User: The target is a DUF4157 domain-containing protein from the Microgenomates group.

Target sequence: MKLPWYIISKGSLLHHFPLIGKSTAQSLGPIILVPDPIYRDLQTRNPNPKHIALLIHEETHRKRQKEMGVLKFTYQYFFNSEFRFNEELLAVKEAMKYLKKNKITFDFDKNAKFLSSYVYL

Starting binder sequence: QLSLLQKARIYFKLLLVKYYLDDDGDDDDDEKTREQIRKTMKSVKKEAKNLKDFDFDFDFDDDDLFDLLQ

Predicted complex (target, then binder):
């Protein structure tokens, strides 16, 4: 599929910033960084639905940034652990809705472990 | 009995199952999805032998969920 301008392969950024983590998608302000194998799959005609769910997770953060402002969101995300957890929960729920609607399995254990990692930061 | 991390994982499994079942989207009777929920609830039961020590403010009185908990 055609990807919006703000979705960028980490491969292109690793050329300039080699210390960026390679293994997961991440948000950098309004920009969504995606590992290169996932980025390539997303550009195909039939992307893996789990990769689309990953994009929906990050798009949820981007939507929230638009609603409250990028600077305010960034400050709250990095300095308010309760805010950070709630935003990750919201993003997990949106990805889950997509997977349910498309009859793709949702990994409850993996997502519970993910959310648990944010409880005591 | 349970570590705080283990309690958190159990809590979030139950929370995510609740949100999954409460989502008002598709009511499809997907056997694969029902089996995944059964496996998740069995895992929760196994991990939470002393569930009464677990301070859980989560409502599971949904009849759909009772069929899955067995």

All structures and binding outcomes here are computed, and none has experimental support.

What happens when the binder takes D30Y and Q36N?

Advisor: Computed binding stays about level, so the starting design remains the baseline. The binder's loop residue D30 only grazes the target's K103, and tyrosine finds no lasting contact. In helix 2, the shorter N36 gives up packing against the target's F106 but keeps the hydrogen bond to its backbone and still rests on T105 and F108. The amide seems able to do much the same job at either length.

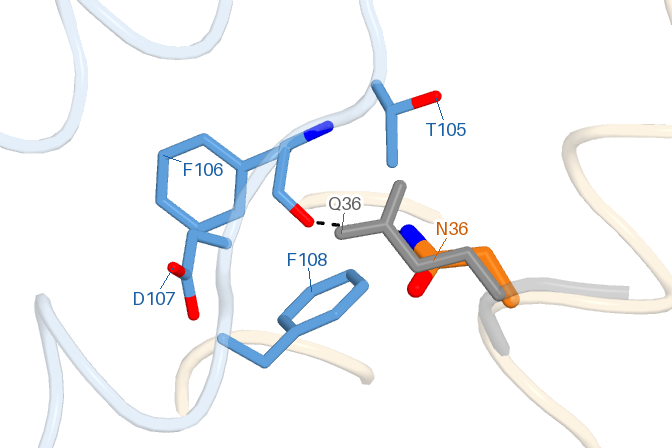
Q36N beside the target's T105, F106, D107 and F108, with the old side chain in gray, the new one in orange and target residues in blue. In every panel, a dashed line is a polar contact in that particular model; the text goes by what most predictions agree on, which may be fewer bonds.

User: What about R9P with Y20F, both in helix 1?

Advisor: This mutant scores about even with the baseline and is set aside. R9 lies against the target's K113 and makes a backbone hydrogen bond to S116, whereas proline just packs on S116. F20 preserves tyrosine's contacts with the target's M96, K100 and F108, including the backbone hydrogen bond to K100, which suggests that the hydroxyl is dispensable.

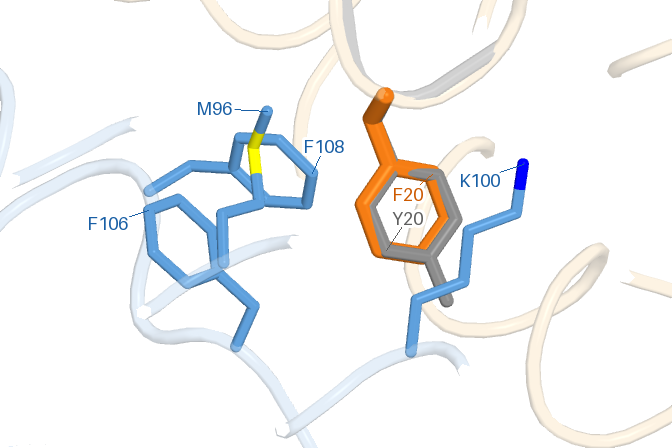
Y20F with the target's M96, K100, F106 and F108.

User: How do D23I and K32A fare?

Advisor: Predicted binding is stronger, and this mutant becomes the baseline. Isoleucine at loop position 23 keeps the backbone hydrogen bond to the target's K100 and adds packing against M96, K97 and K100. Methionine and the carbon stems of lysines offer a greasy surface that plausibly suits it better than aspartate. The binder's L16 and Y19 now reach M96 too, while A32 retains only a trace of lysine's contact with the target's T105. This pair alone cannot show which substitution matters.

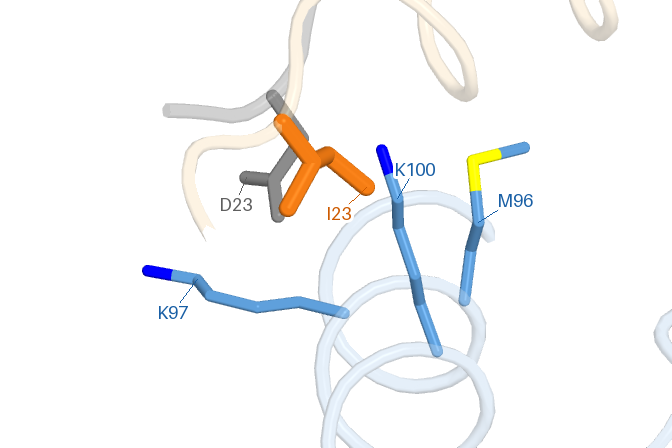
D23I next to the target's M96, K97 and K100.

User: What do L16Q and Y19F do?

Advisor: Computed binding goes down sharply, and both are discarded. The binder's L16 sits among the target's M96, F106, F108, N111, A112 and L115. Glutamine hydrogen-bonds to the F108 backbone but loses A112 and L115, and a polar amide is probably costly in such nonpolar surroundings. Further along helix 1, F19 keeps the target's K93 but loses L89 and M96. Either substitution could contribute to the drop.

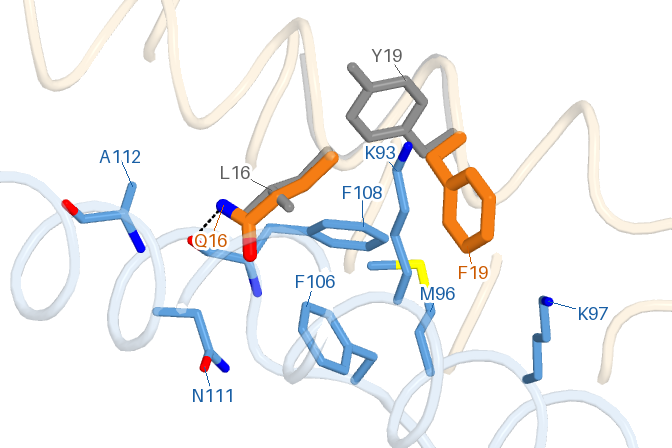
L16Q and Y19F among the target's K93, M96, K97, F106, F108, N111 and A112.

User: And Y20L together with D30L?

Advisor: The mutant scores far below the baseline, which stays in place. L20 still touches the target's M96, K100 and F108, but loses F106 and the backbone hydrogen bond to K100. L30 has no stable contact, although the binder's D29 now meets the target's K103. Since phenylalanine was tolerated at 20 and tyrosine at 30, the missing aromatic ring is the likelier cause, though neither substitution is tested alone.

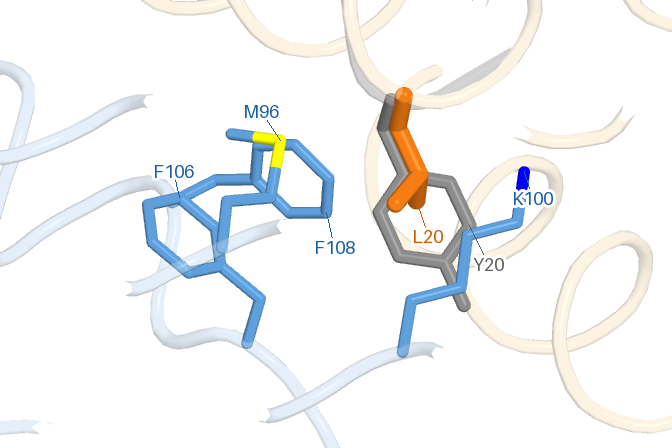
Y20L against the target's M96, K100, F106 and F108.

User: What comes of I23D and L65F?

Advisor: This mutant is predicted to bind more weakly, so I23 and L65 stay. Restoring aspartate keeps the contacts with the target's K100 but gives up M96 and K97, and the binder's L16 and Y19 lose M96 as well. Position 65, in helix 3, has no persistent contact with either side chain. The losses mirror the earlier gains, which supports the inference that isoleucine helps seat this end of helix 1.

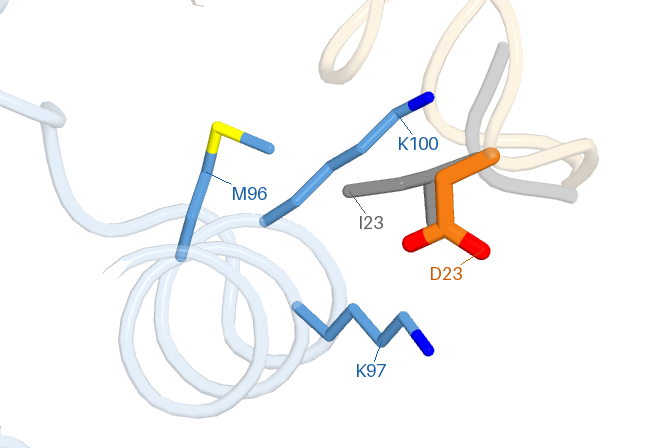
I23D beside the target's M96, K97 and K100.

User: What is the effect of L5F with D30R?

Advisor: Predicted binding is weaker, and the baseline is unchanged. Early in helix 1, L5 only brushes the target's S116, while F5 packs against Y120. R30 rests on the target's K103 and hydrogen-bonds to its backbone. Both look like gains, so the contacts do not explain the decline.

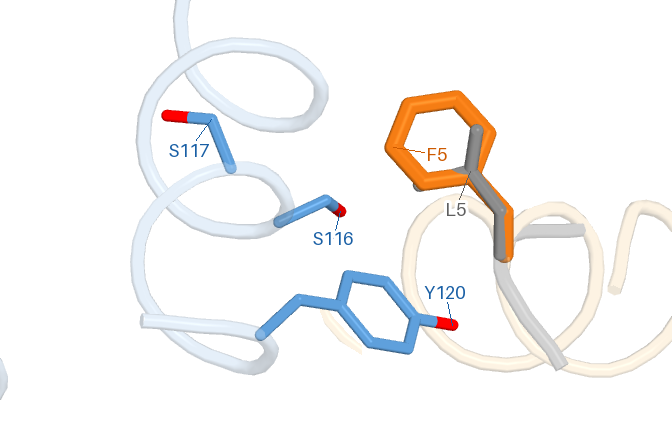
L5F near the target's S116, S117 and Y120.

User: How about L4E and V17I?

Advisor: Computed binding hardly moves, and neither is kept. The binder's L4 has no firm contact in this baseline, and glutamate merely skims the target's Y120. Isoleucine at 17 meets the target's F108 as valine does, while the binder's T40 loses touch with that ring. Either branched nonpolar side chain appears adequate at 17.

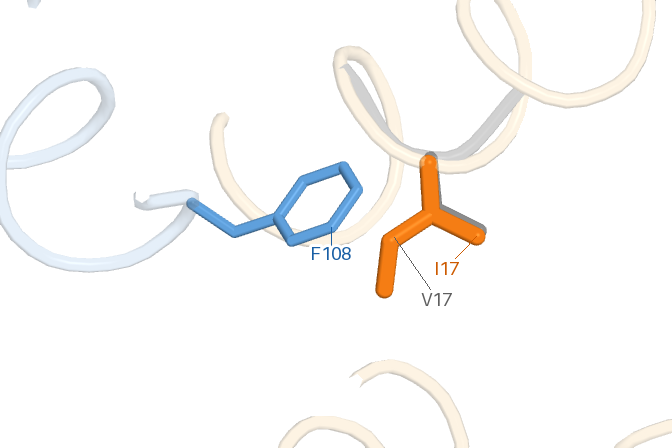
V17I against the target's F108.

User: What happens with F12L and Y20W?

Advisor: The mutant scores above the baseline and replaces it. L12 keeps the target's F85, A112, L115 and S116, giving up V119. W20 retains all of tyrosine's contacts and also reaches the target's L99, so the larger ring system may fill this hydrophobic site more completely. The binder's R9 also gains a salt bridge to the target's D109. With two substitutions at once, the credit cannot be divided here.

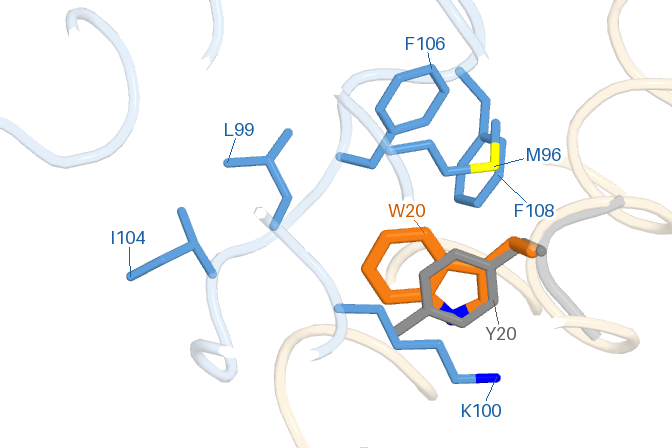
Y20W among the target's M96, L99, K100, I104, F106 and F108.

User: And if the binder takes R9L and I37V?

Advisor: Predicted binding is essentially unchanged, so the baseline stands. L9 trades the salt bridge with the target's D109 for packing on A112 and S116, and still touches K113. In helix 2, V37 meets the target's F108 as isoleucine does. Elsewhere, the binder's L4 gains a backbone hydrogen bond to Y120 and L5 leaves S116. Having taken proline and now leucine, position 9 seems permissive.

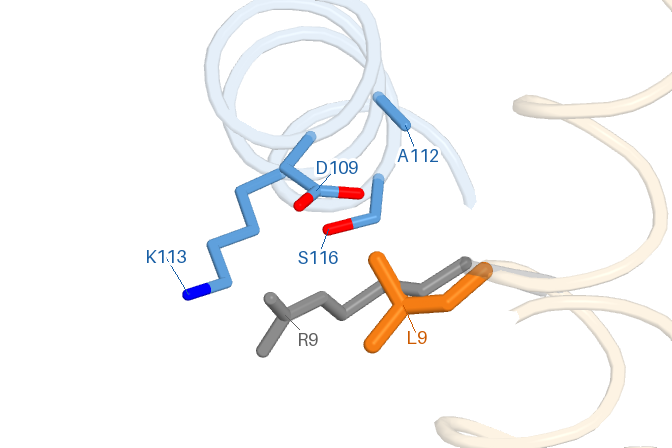
R9L beside the target's D109, A112, K113 and S116.

User: What do L21D and Q36K bring?

Advisor: Computed binding goes down, and the pair is dropped. L21 in helix 1 scarcely meets the target's K100, while D21 makes a backbone hydrogen bond to it. K36 loses glutamine's hydrogen bond to the F106 backbone and only grazes T105. Other binder contacts shift too: Y19 leaves the target's L89, while K13 gains F108, D62 pairs with K93 and L65 meets F85. These mixed changes point to no clear cause.

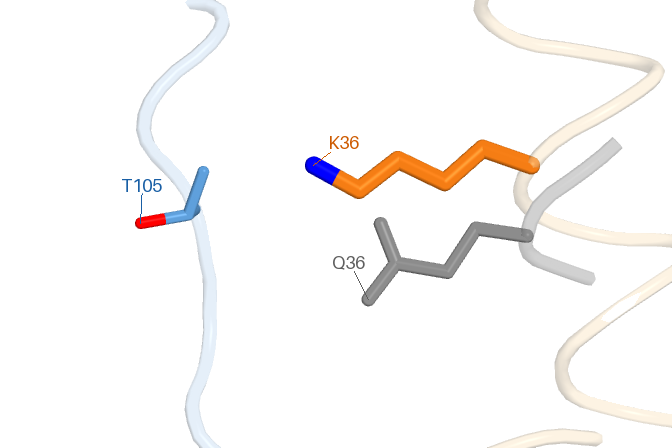
Q36K near the target's T105, with the old binder laid onto the new pose.

User: What about T33S with Q36E, both in helix 2?

Advisor: This mutant is predicted to bind more tightly and is carried forward as the baseline. T33 lightly touches the target's T105, and S33 lightly touches both I104 and T105. E36 exchanges the hydrogen bond to F106 for packing on F108, and sits near the like-charged D107, which would normally be unfavorable. These local contacts hardly explain the gain. It may come from a shift in seating, since the binder's L4 gains a backbone hydrogen bond to Y120, L5 packs on Y120 and D30 packs on K103.

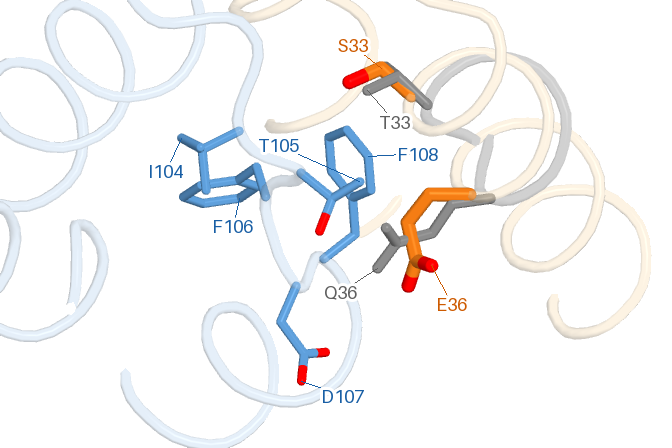
Q36E and T33S alongside the target's I104, T105, F106, D107 and F108.

User: How does the binder respond to A8L and W20Y?

Advisor: It scores below the baseline, so A8 and W20 remain. In helix 1, A8 lies against the target's Y120, whereas the bulkier leucine meets S116 and V119. Y20 no longer reaches the target's L99. The binder also loses the L4 hydrogen bond to Y120, the L5 contact with S116 and the D30 contact with K103. Extra bulk at 8, a smaller ring at 20, or both could be responsible.

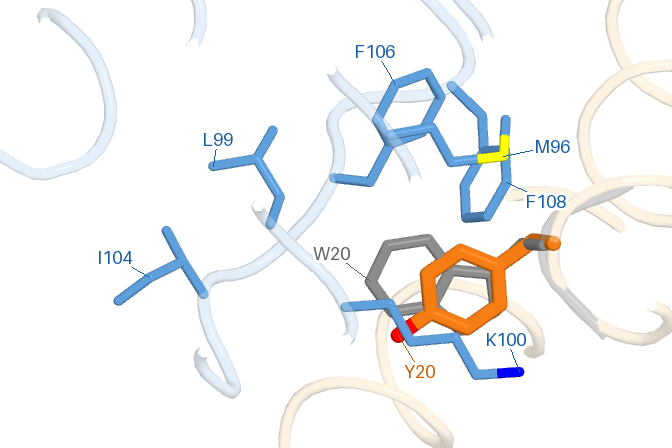
W20Y with the target's M96, L99, K100, I104, F106 and F108.

User: What if W20Y is paired with I37V?

Advisor: Predicted binding is weaker, and the baseline holds. Y20 again falls short of the target's L99, while V37 keeps F108. The binder's L5 loses S116 and Y120, and R9 comes close to the like-charged K113. Because I37V was tolerated earlier and W20Y is common to both of these declines, tryptophan is probably the better fit at 20.

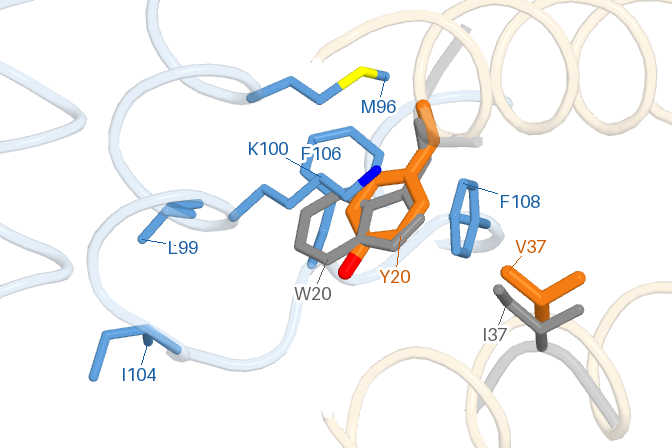
W20Y and I37V around the target's M96, L99, K100, I104, F106 and F108.

User: What follows from K13V and E36K?

Advisor: The mutant scores on a par with the baseline and is not adopted. In helix 1, V13 gives up lysine's salt bridge to the target's D109, keeps A112 and adds F108. K36 still packs on F108, without the like-charge pairing with D107. The binder's R9 gains A112, and L4 loses its hydrogen bond to Y120. Unless the effects cancel, neither the salt bridge at 13 nor the sign of the charge at 36 seems critical.

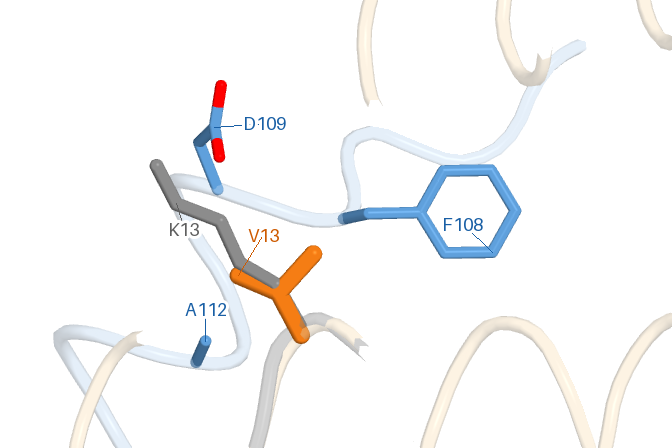
K13V beside the target's F108, D109 and A112.

User: How do D27N and T40I turn out?

Advisor: Computed binding goes down by a large margin, so both are left behind. The binder's loop residue D27 forms a salt bridge with the target's K100, and neutral asparagine holds no contact there. In helix 2, I40 packs on F108 as threonine does. The binder's L4, L5 and D30 also lose packing on Y120, S116 and K103, respectively. The lost charge pair is a plausible cause, but an effect of T40I cannot be excluded.

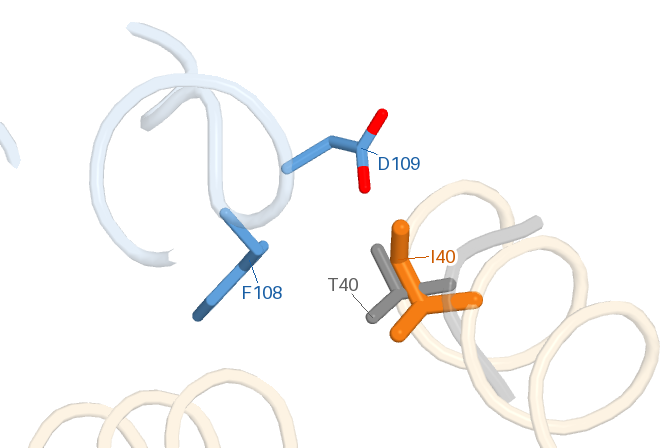
T40I next to the target's F108 and D109.

User: And L12I with E36G?

Advisor: The mutant is predicted to bind more weakly, leaving the baseline as it is. I12 touches the same target residues as leucine: F85, A112, L115 and S116. G36 keeps only a faint contact with F108, and the binder's L4 stops packing on Y120. Glycine tends to destabilize helices, and isoleucine's branching near the backbone may fit less well, so either could matter.

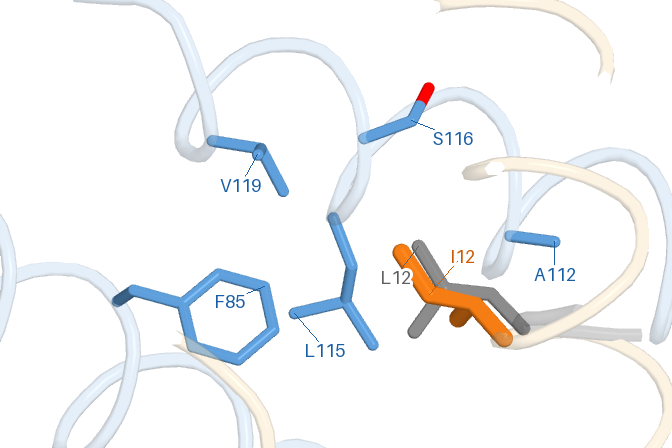
L12I among the target's F85, A112, L115, S116 and V119.

User: What do D30Y and F66Y do?

Advisor: Predicted binding is weaker, and neither is retained. In helix 3, F66 packs against the target's S81, E82, F85 and V119, while Y66 keeps no reliable contact. Y30 loses the target's K103, and the binder's L5 loses Y120. D30Y was tolerated earlier, albeit when D30 made less contact, so the suspicion is that this patch cannot accommodate the added hydroxyl at 66.

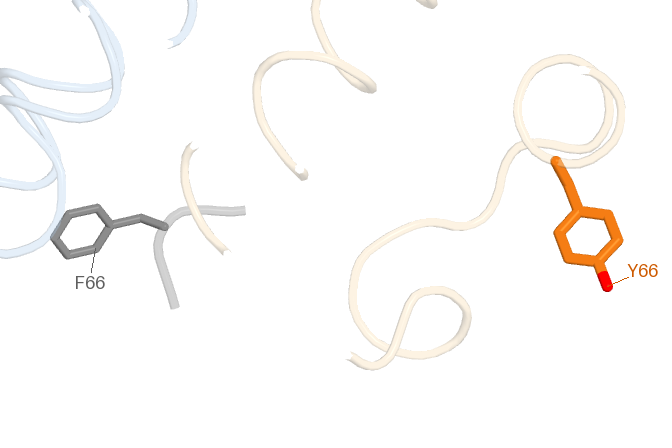
F66Y, with the old binder laid onto the new pose and no target residue close enough to be drawn.

User: Which design is best overall?

Advisor: The one carrying F12L, Y20W, D23I, K32A, T33S and Q36E. Its predicted binding is far stronger than the starting design's, and its interface is modelled with confidence.

Final binder sequence: QLSLLQKARIYLKLLLVKYWLDIDGDDDDDEASREEIRKTMKSVKKEAKNLKDFDFDFDFDDDDLFDLLQ

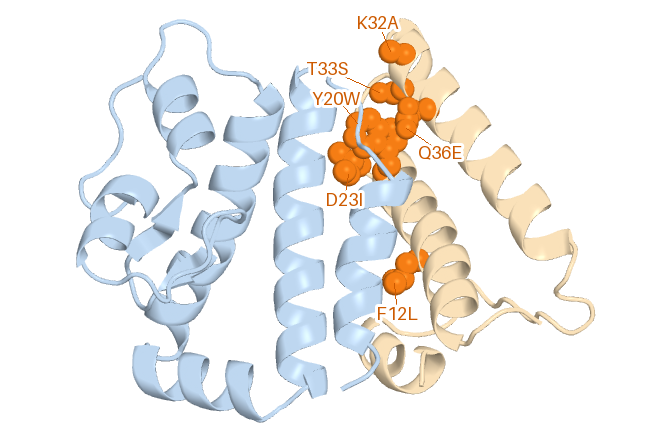
The whole final complex, with the target in pale blue, the binder in pale orange and side chains that differ from the start as orange spheres.

User: What does this target want from a binder?

Advisor: The predictions favor a largely hydrophobic face along helix 1. That means leucine at 12 against the target's F85, A112 and L115, leucine at 16 between M96, F108 and L115, and tyrosine at 19 over L89, K93 and M96. The best-supported preferences are a large aromatic at 20, ideally tryptophan reaching L99, and a nonpolar residue such as isoleucine at 23, against M96, K97 and K100.

Around this core, the binder's V17, E36, I37 and T40 cover the target's F108, its L4, L5 and A8 meet Y120, and its F66 and L69 rest on F85 and V119. An acidic residue at 27, paired with K100, looks worth keeping, while positions 9 and 13 appear to manage without their salt bridges.

The predictions argue against a polar residue at 16, leucine at 20, aspartate at 23, glycine at 36 and tyrosine at 66. Each comes from a double mutant, so these cautions are inferences. An added hydrogen bond or contact does not by itself promise tighter predicted binding, especially when hydrophobic packing is lost along the way.